# Nanobody design review: a loop and strand on the Doc toxin

The site on the Death on curing (Doc) toxin of *Methylovulum miyakonense* mixes conflicting chemistries. A loop sets hydrophobic isoleucines beside an aspartate and a glycine, while a nearby strand offers an arginine, a tyrosine and backbone polar groups. A binder has to cover the greasy surface without leaving buried charges or backbone groups unpaired.

The structures and binding effects described here all come from computation, not experiment.

Target sequence: MVNKIYLAQIYFTDLSAYKIRPILVIKELDNDCICLQLTSQYRDNRIKLTNDDLIDGILKTDSLIIVPKNFTLHKTVLKRYIGEIKREKAVDIYKNFCKEIGCNK

Starting nanobody: EVQLVESGGGQVETGGSLRLSCQASGSMYLWQQAAWFRQRPGKEREFVATIVSLIWGGTYGSSVKGRFTISRDNAKSTVYLQMNSLKPEDTAVYYCYAQIQMERSWGQGTQVTVSS

In silico complex, binder last:
Amino acid sequence: MVNKIYLAQIYFTDLSAYKIRPILVIKELDNDCICLQLTSQYRDNRIKLTNDDLIDGILKTDSLIIVPKNFTLHKTVLKRYIGEIKREKAVDIYKNFCKEIGCNK
Amino acid sequence: EVQLVESGGGQVETGGSLRLSCQASGSMYLWQQAAWFRQRPGKEREFVATIVSLIWGGTYGSSVKGRFTISRDNAKSTVYLQMNSLKPEDTAVYYCYAQIQMERSWGQGTQVTVSS
């Protein structure tokens, strides 16, 4: 599951509704996974992701990965597999995530 | 369950051209996405080109844009990759990829070797 992209159901904090969003799995747990969200909206702290970064599957549009915001999601909310990123890209994403949360302090 | 069979690989000199074909079992009308990937020696598999709906034409990886052209012939259930101005770094196994009604299929791969 790690380094794979899925469409997932992400619930609002108050559990009133959910949205369907593409997410990247960065860590697999027993019944859960730690995920980063993909978006089409540009911001300075987001990581570009394109089809050049894929080893499997196709992105319909160029995307951006939101860091350091992350989710712990139950595996059952991962509804549709989209593709898998290159290991080289995953390392770049992990380094950026660590930078944003201060792993090197 | 869709089977994809690549052909057209081989050896060619730098600057040459090759045309890869990918024959699919079943109707091309049901295809949602078709693509080519490649795996160069010692590298991870990488995206080369995709052709989605009839509206958008082909989309290409940065290393092949302007040199490669993806096309499809629904009557023959075939996807093509025209590769022009080939370089030694294009040496790879080329894989056909398709998504049909939520199923994903890969071909067995065809070797392309570009000599200096």

Numbering runs sequentially along each chain rather than by an antibody scheme. All mutations are in the binder, and each mutant is built on and compared with the template, the best design so far.

## Tyr97→Thr + Arg104→Ser

Both positions lie in CDR3. Tyr97 rests against target Ile58, while Arg104 lies on target Tyr81 and hydrogen-bonds to its backbone. The predicted consequence for complex formation is a large loss. No reliable pose emerges; the shorter side chains may fail to reach the loop and strand.

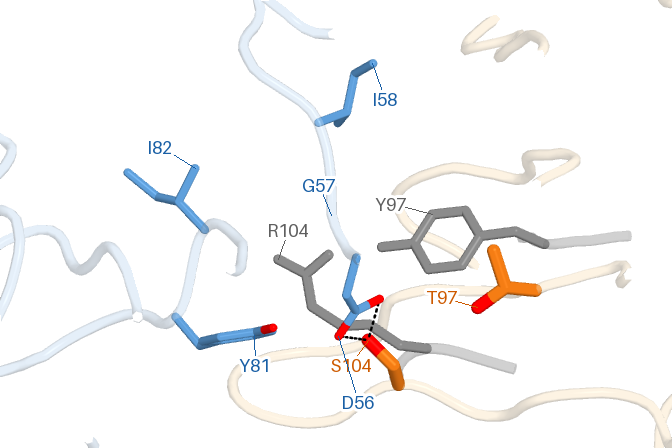
Arg104→Ser and Tyr97→Thr, old side chains gray and new ones orange, with target Asp56, Gly57, Ile58, Tyr81 and Ile82 in blue. Here and below, any dashes link polar atoms that lie close in one sampled model; some don't hold up in repeat predictions, and the text doesn't count them.

## Val52→Asn + Gln101→Arg

Neither Val52 in CDR2 nor Gln101 in CDR3 touches the target consistently. This mutant is predicted to be a stronger binder and becomes the template. The new residues also lack steady contacts, leaving the gain unexplained.

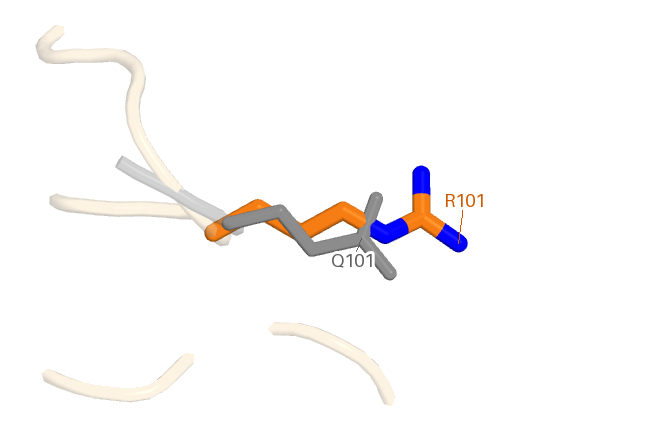
Gln101→Arg, with no target residue near enough to draw.

## Thr50→Ile + Tyr97→Glu + Arg104→Ile

Thr50 in CDR2 meets target Ile58, Tyr97 grazes the target loop, and Arg104 rests on target Tyr81. When these mutations are modelled, the complex is greatly destabilized. The binder cannot be placed with confidence. Repulsion between Glu97 and target Asp56 could contribute, as could losing the arginine.

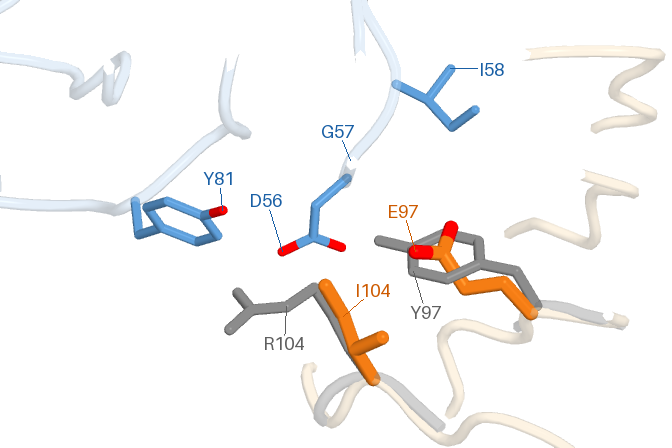
Arg104→Ile and Tyr97→Glu laid onto the template's pose, with target Asp56, Gly57, Ile58 and Tyr81.

## Gln33→Thr + Tyr97→Gly + Arg104→Leu

Gln33 in CDR1 contacts target Ile58, Tyr97 brushes the same loop, and Arg104 meets target Tyr81. With these mutations in place, the binder is predicted to underperform the template badly. It adopts a different pose, with Thr33 and Leu104 against target Tyr11 and Leu15, suggesting that its hold on the original site has weakened.

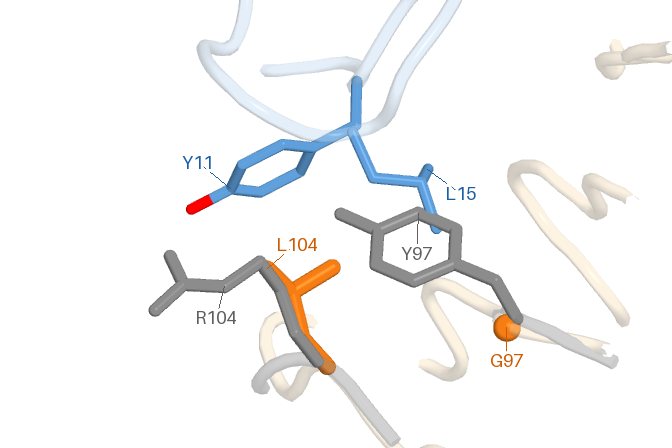
Arg104→Leu and Tyr97→Gly near target Tyr11 and Leu15, with the template laid onto the mutant's pose.

## Gln33→His + Ile100→Leu + Met102→Tyr

Gln33 sits against target Ile58; Ile100 and Met102 in CDR3 have no regular partner. The mutant's computed affinity comes out far behind. There is no dependable pose from which to assign a cause.

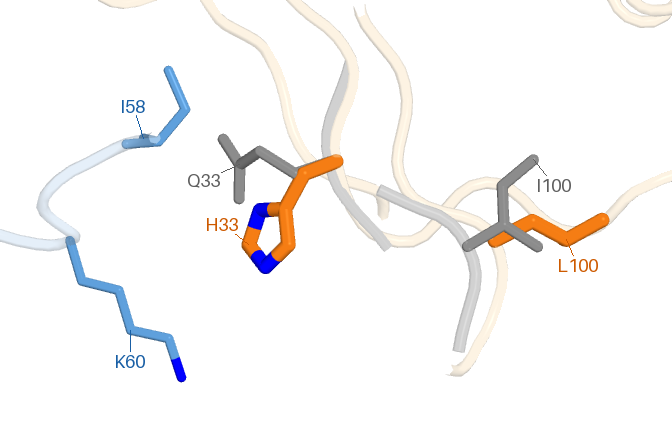
Gln33→His and Ile100→Leu laid onto the template's pose, with target Ile58 and Lys60.

## Gln32→Glu + Ile100→Leu

Gln32 in CDR1, like Ile100, makes no lasting target contact. Following these mutations, predicted binding is enhanced, and both are carried forward. Glu32 forms a salt bridge with target Arg80, and binder Tyr97 settles against target Gly57. Leu100 stays unengaged, so the charge pair is the likelier cause.

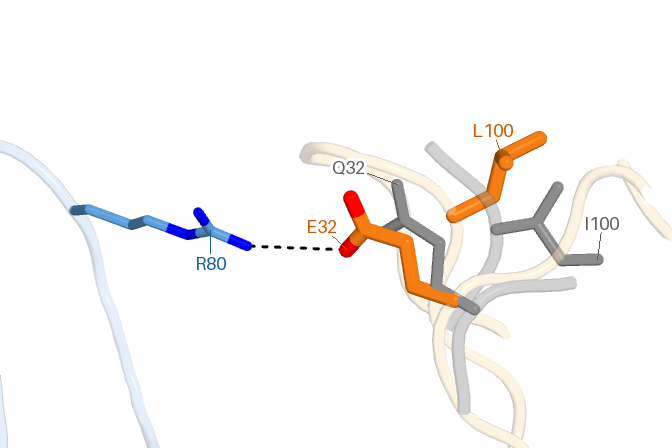
Gln32→Glu and Ile100→Leu with target Arg80.

## Gln33→Met + Tyr97→Phe + Arg104→Leu

The original residues touch target Ile58, Gly57 and Tyr81, respectively. For complex formation, the computed result is a large loss. The replacements keep those neighbors and add packing, but Leu104 drops the hydrogen bond to Tyr81's backbone, and binder Glu44 loses one to target Glu88. Hydrophobic contact apparently cannot compensate.

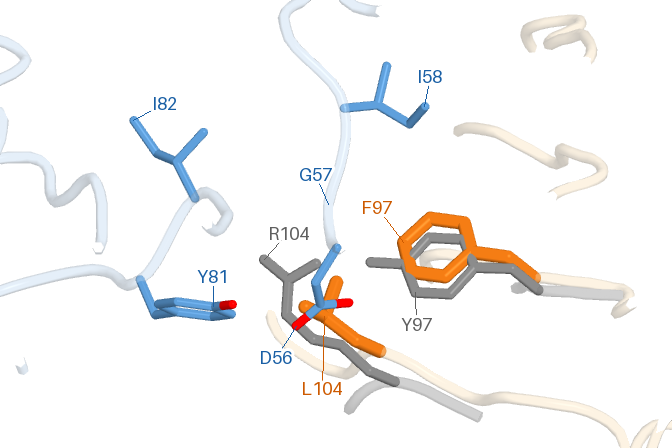
Tyr97→Phe and Arg104→Leu with target Asp56, Gly57, Ile58, Tyr81 and Ile82.

## Tyr97→His + Arg104→Tyr

Tyr97 covers target Gly57, and Arg104 holds target Tyr81. This mutant is expected to be a much weaker binder. Yet His97 hydrogen-bonds to target Asp56 and Gly57, and Tyr104 to the backbone of target Ile58 and Ile82. Removing the positive charge may outweigh these bonds, as may binder Phe37's lost packing against Asp56 and Ile58.

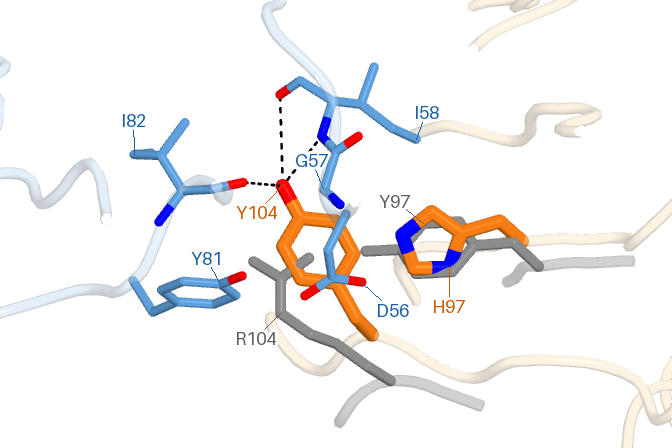
Arg104→Tyr and Tyr97→His with target Asp56, Gly57, Ile58, Tyr81 and Ile82.

## Ala35→Met + Tyr97→Leu

Ala35 in CDR1 just reaches target Ile58, and Tyr97 lies on target Gly57. The modelled complex is destabilized. Met35 contacts both target residues, but Leu97 only skims the loop, binder Phe37 leaves Ile58, and Arg104 loses its bond to target Tyr81. The methionine may crowd its neighbors.

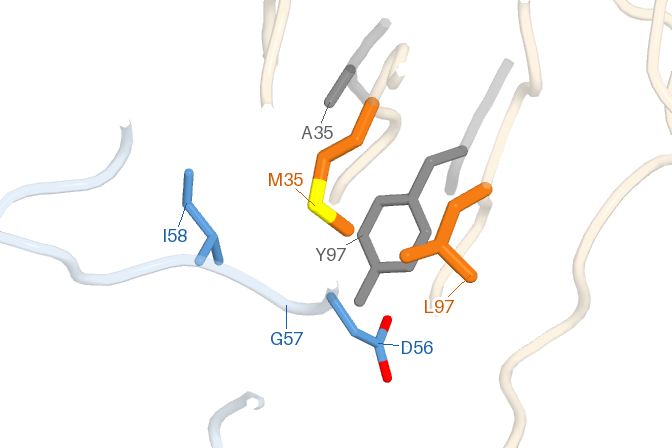
Tyr97→Leu and Ala35→Met with target Asp56, Gly57 and Ile58.

## Ala35→Pro + Gln99→Glu + Arg101→Tyr

Ala35 grazes target Ile58, while Gln99 and Arg101 in CDR3 lightly touch target Arg80. With these changes, the binder falls far short of the template in the prediction. No convincing pose is found; proline may distort the binder's backbone beneath the interface.

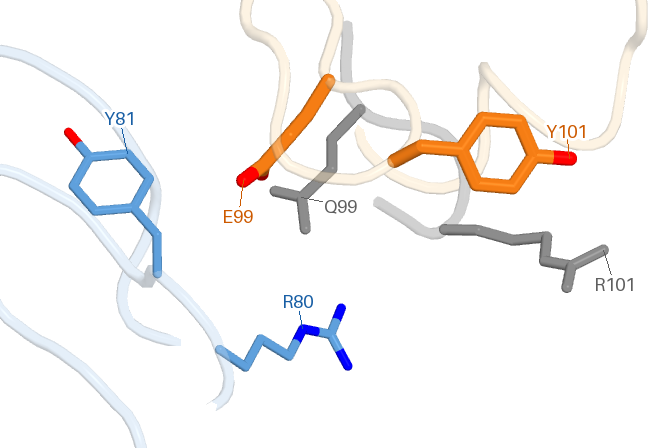
Gln99→Glu and Arg101→Tyr laid onto the template's pose, with target Arg80 and Tyr81.

## Arg101→Tyr + Arg104→Trp

Arg101 brushes target Arg80, and Arg104 bonds to the backbone of target Tyr81. Predicted affinity trails the template by a wide margin. The pose is uncertain, but aromatic bulk seems a poor substitute for these flexible, charged side chains.

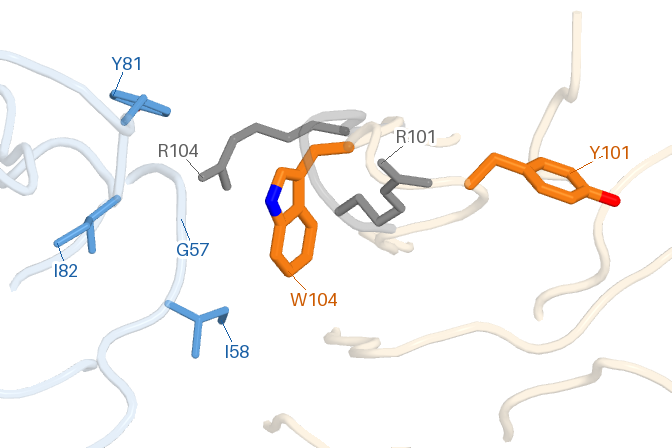
Arg104→Trp and Arg101→Tyr with target Gly57, Ile58, Tyr81 and Ile82.

## Tyr97→Phe + Arg101→Leu

Tyr97 rests on target Gly57, and Arg101 sits at the edge of target Arg80. Following these mutations, computed binding is reduced. Phe97 covers target Gly57 and Ile58, while Leu101 has no steady partner. Since the ring still packs, the missing hydroxyl or arginine could be responsible.

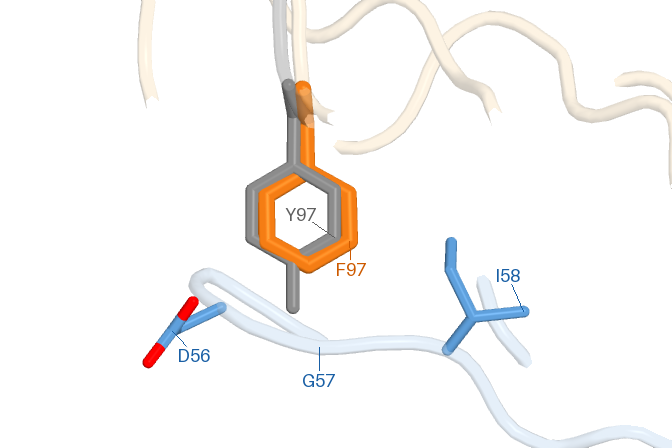
Tyr97→Phe with target Asp56, Gly57 and Ile58.

## Glu32→Asp + Tyr97→His

Glu32 pairs with target Arg80, and Tyr97 contacts target Gly57. The predicted effect on complex formation is a large loss. His97 hydrogen-bonds to target Asp56, but the salt bridge disappears, probably because aspartate is one methylene shorter. Either mutation could carry the cost.

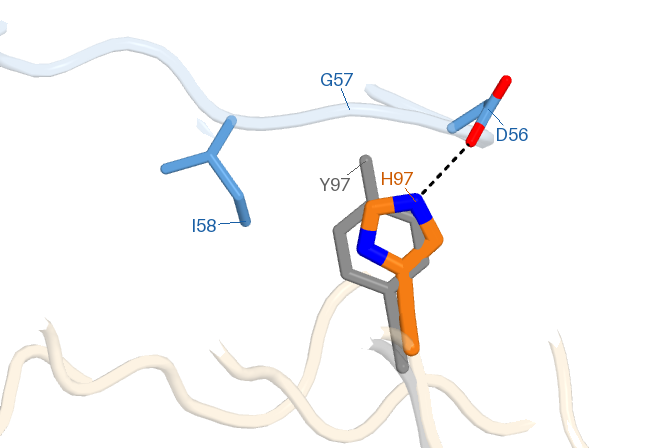
Tyr97→His with target Asp56, Gly57 and Ile58.

## Leu54→Ser + Gln99→Met

Binder Leu54 in CDR2 has no consistent contact, and Gln99 only grazes target Arg80. The mutant is predicted to bind comparably to the template, which is kept. Neither new residue engages the target, consistent with both positions being peripheral.

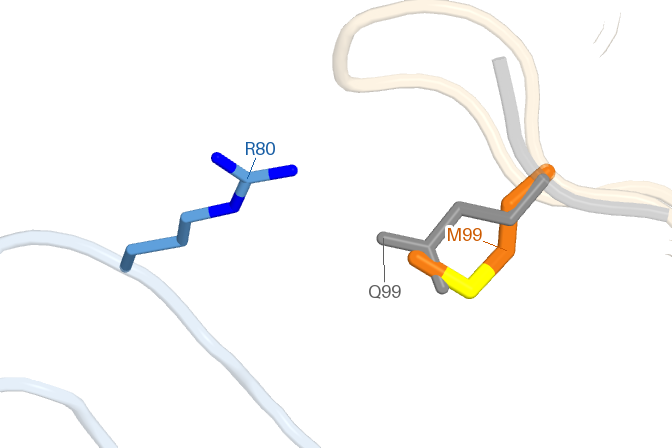
Gln99→Met with target Arg80.

## Glu32→Ser + Arg104→Lys

Glu32 and Arg104 hold adjacent target residues, Arg80 and Tyr81. In the model, the complex is severely destabilized, and no trustworthy pose remains. Serine cannot form the salt bridge, and lysine may not reproduce arginine's hydrogen bonding despite sharing its charge.

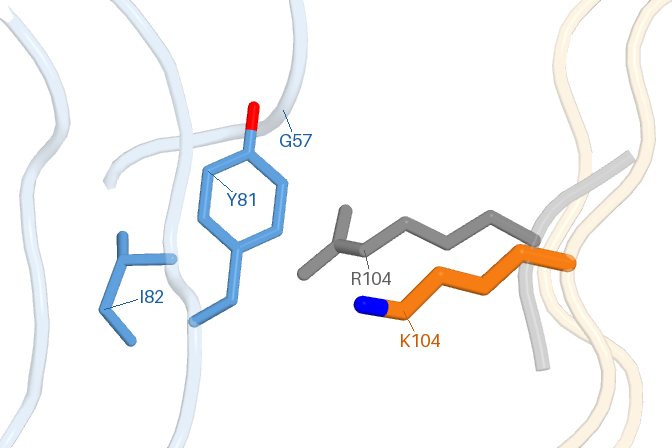
Arg104→Lys laid onto the template's pose, with target Gly57, Tyr81 and Ile82.

## Gln33→Leu + Tyr97→Gly + Arg104→Pro

These positions meet target Ile58, Gly57 and Tyr81, respectively. With all three replaced, the binder is computed to perform far below the template. Its placement is unresolved. Glycine removes the ring and proline the side-chain hydrogen-bond donors, and both could reshape CDR3.

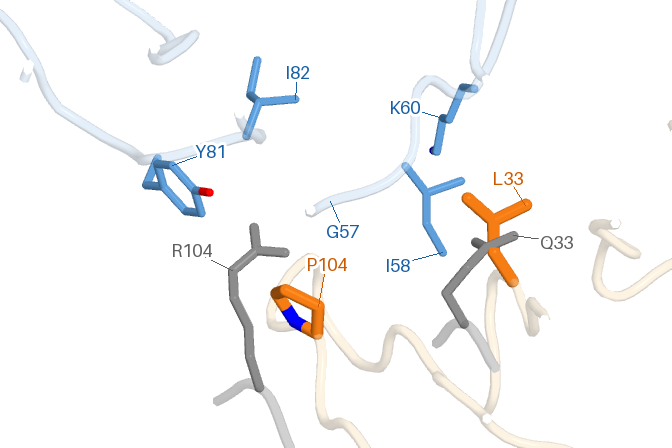
Arg104→Pro and Gln33→Leu with target Gly57, Ile58, Lys60, Tyr81 and Ile82.

## Leu30→Ser + Gln33→Tyr + Ser53→Val

Gln33 touches target Ile58; Leu30 in CDR1 and Ser53 in CDR2 lack steady contacts. Predicted affinity comes out ahead, and all three mutations are kept. Only Tyr33 engages the target, again at Ile58. Its ring may cover the isoleucine better than an amide does, though its contribution is not isolated.

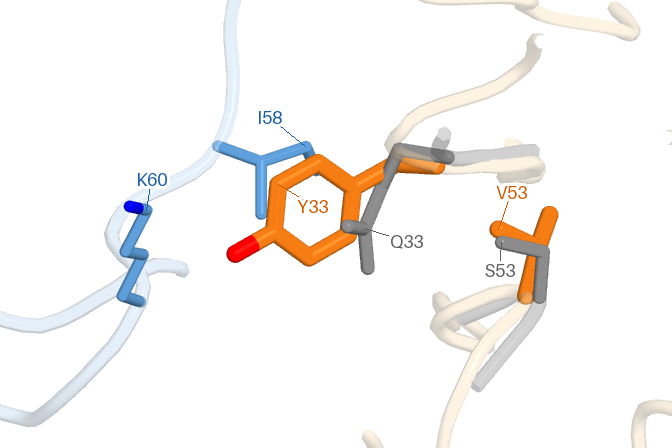
Gln33→Tyr and Ser53→Val with target Ile58 and Lys60.

## Leu30→Ser + Gln32→Glu + Gln33→Tyr + Val52→Asn + Ser53→Val + Ile100→Leu + Gln101→Arg

Together these mutations give the best design overall, with a confidently modelled interface and far better predicted binding than the start.

Final sequence: EVQLVESGGGQVETGGSLRLSCQASGSMYSWEYAAWFRQRPGKEREFVATINVLIWGGTYGSSVKGRFTISRDNAKSTVYLQMNSLKPEDTAVYYCYAQLRMERSWGQGTQVTVSS

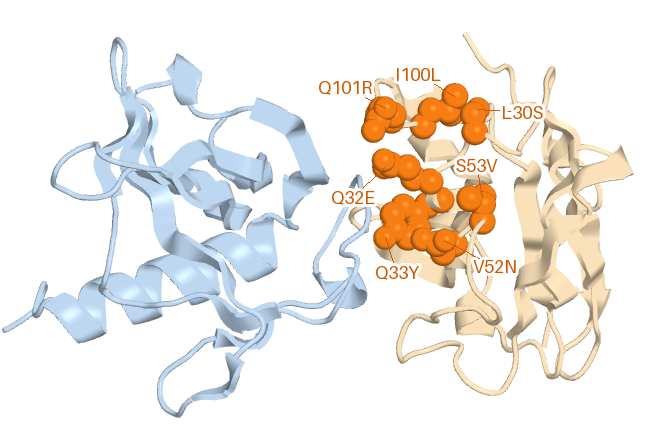
The final complex, target pale blue and binder pale orange, with side chains that differ from the start as orange spheres.

## What this target wants

The predictions favor nonpolar coverage of target Ile58, supplied by binder Tyr33, Phe37, Phe47 and Thr50, with matched charges around it. Position 32 appears to need an acid long enough to reach target Arg80. In the final model, binder Arg101 also bonds to Arg80 through its backbone, while Arg104 pairs with target Asp56, lies on Tyr81 and hydrogen-bonds to the backbone of Tyr81 and Ile82.

The framework, never mutated, supplies much of the interface. Binder Glu44 and Glu46 meet the target's basic Lys86–Arg87 patch, Arg45 and Ser62 hydrogen-bond to target Ile55 and Asp52, respectively, and Trp106 covers target Asp56.

Every mutant replacing Arg104 or Tyr97 is predicted to bind worse, although neither is ever changed alone. The predictions therefore favor keeping both, leaving a small alanine at position 35, and avoiding a shorter side chain at 32 or extra packing bought at the expense of existing polar contacts.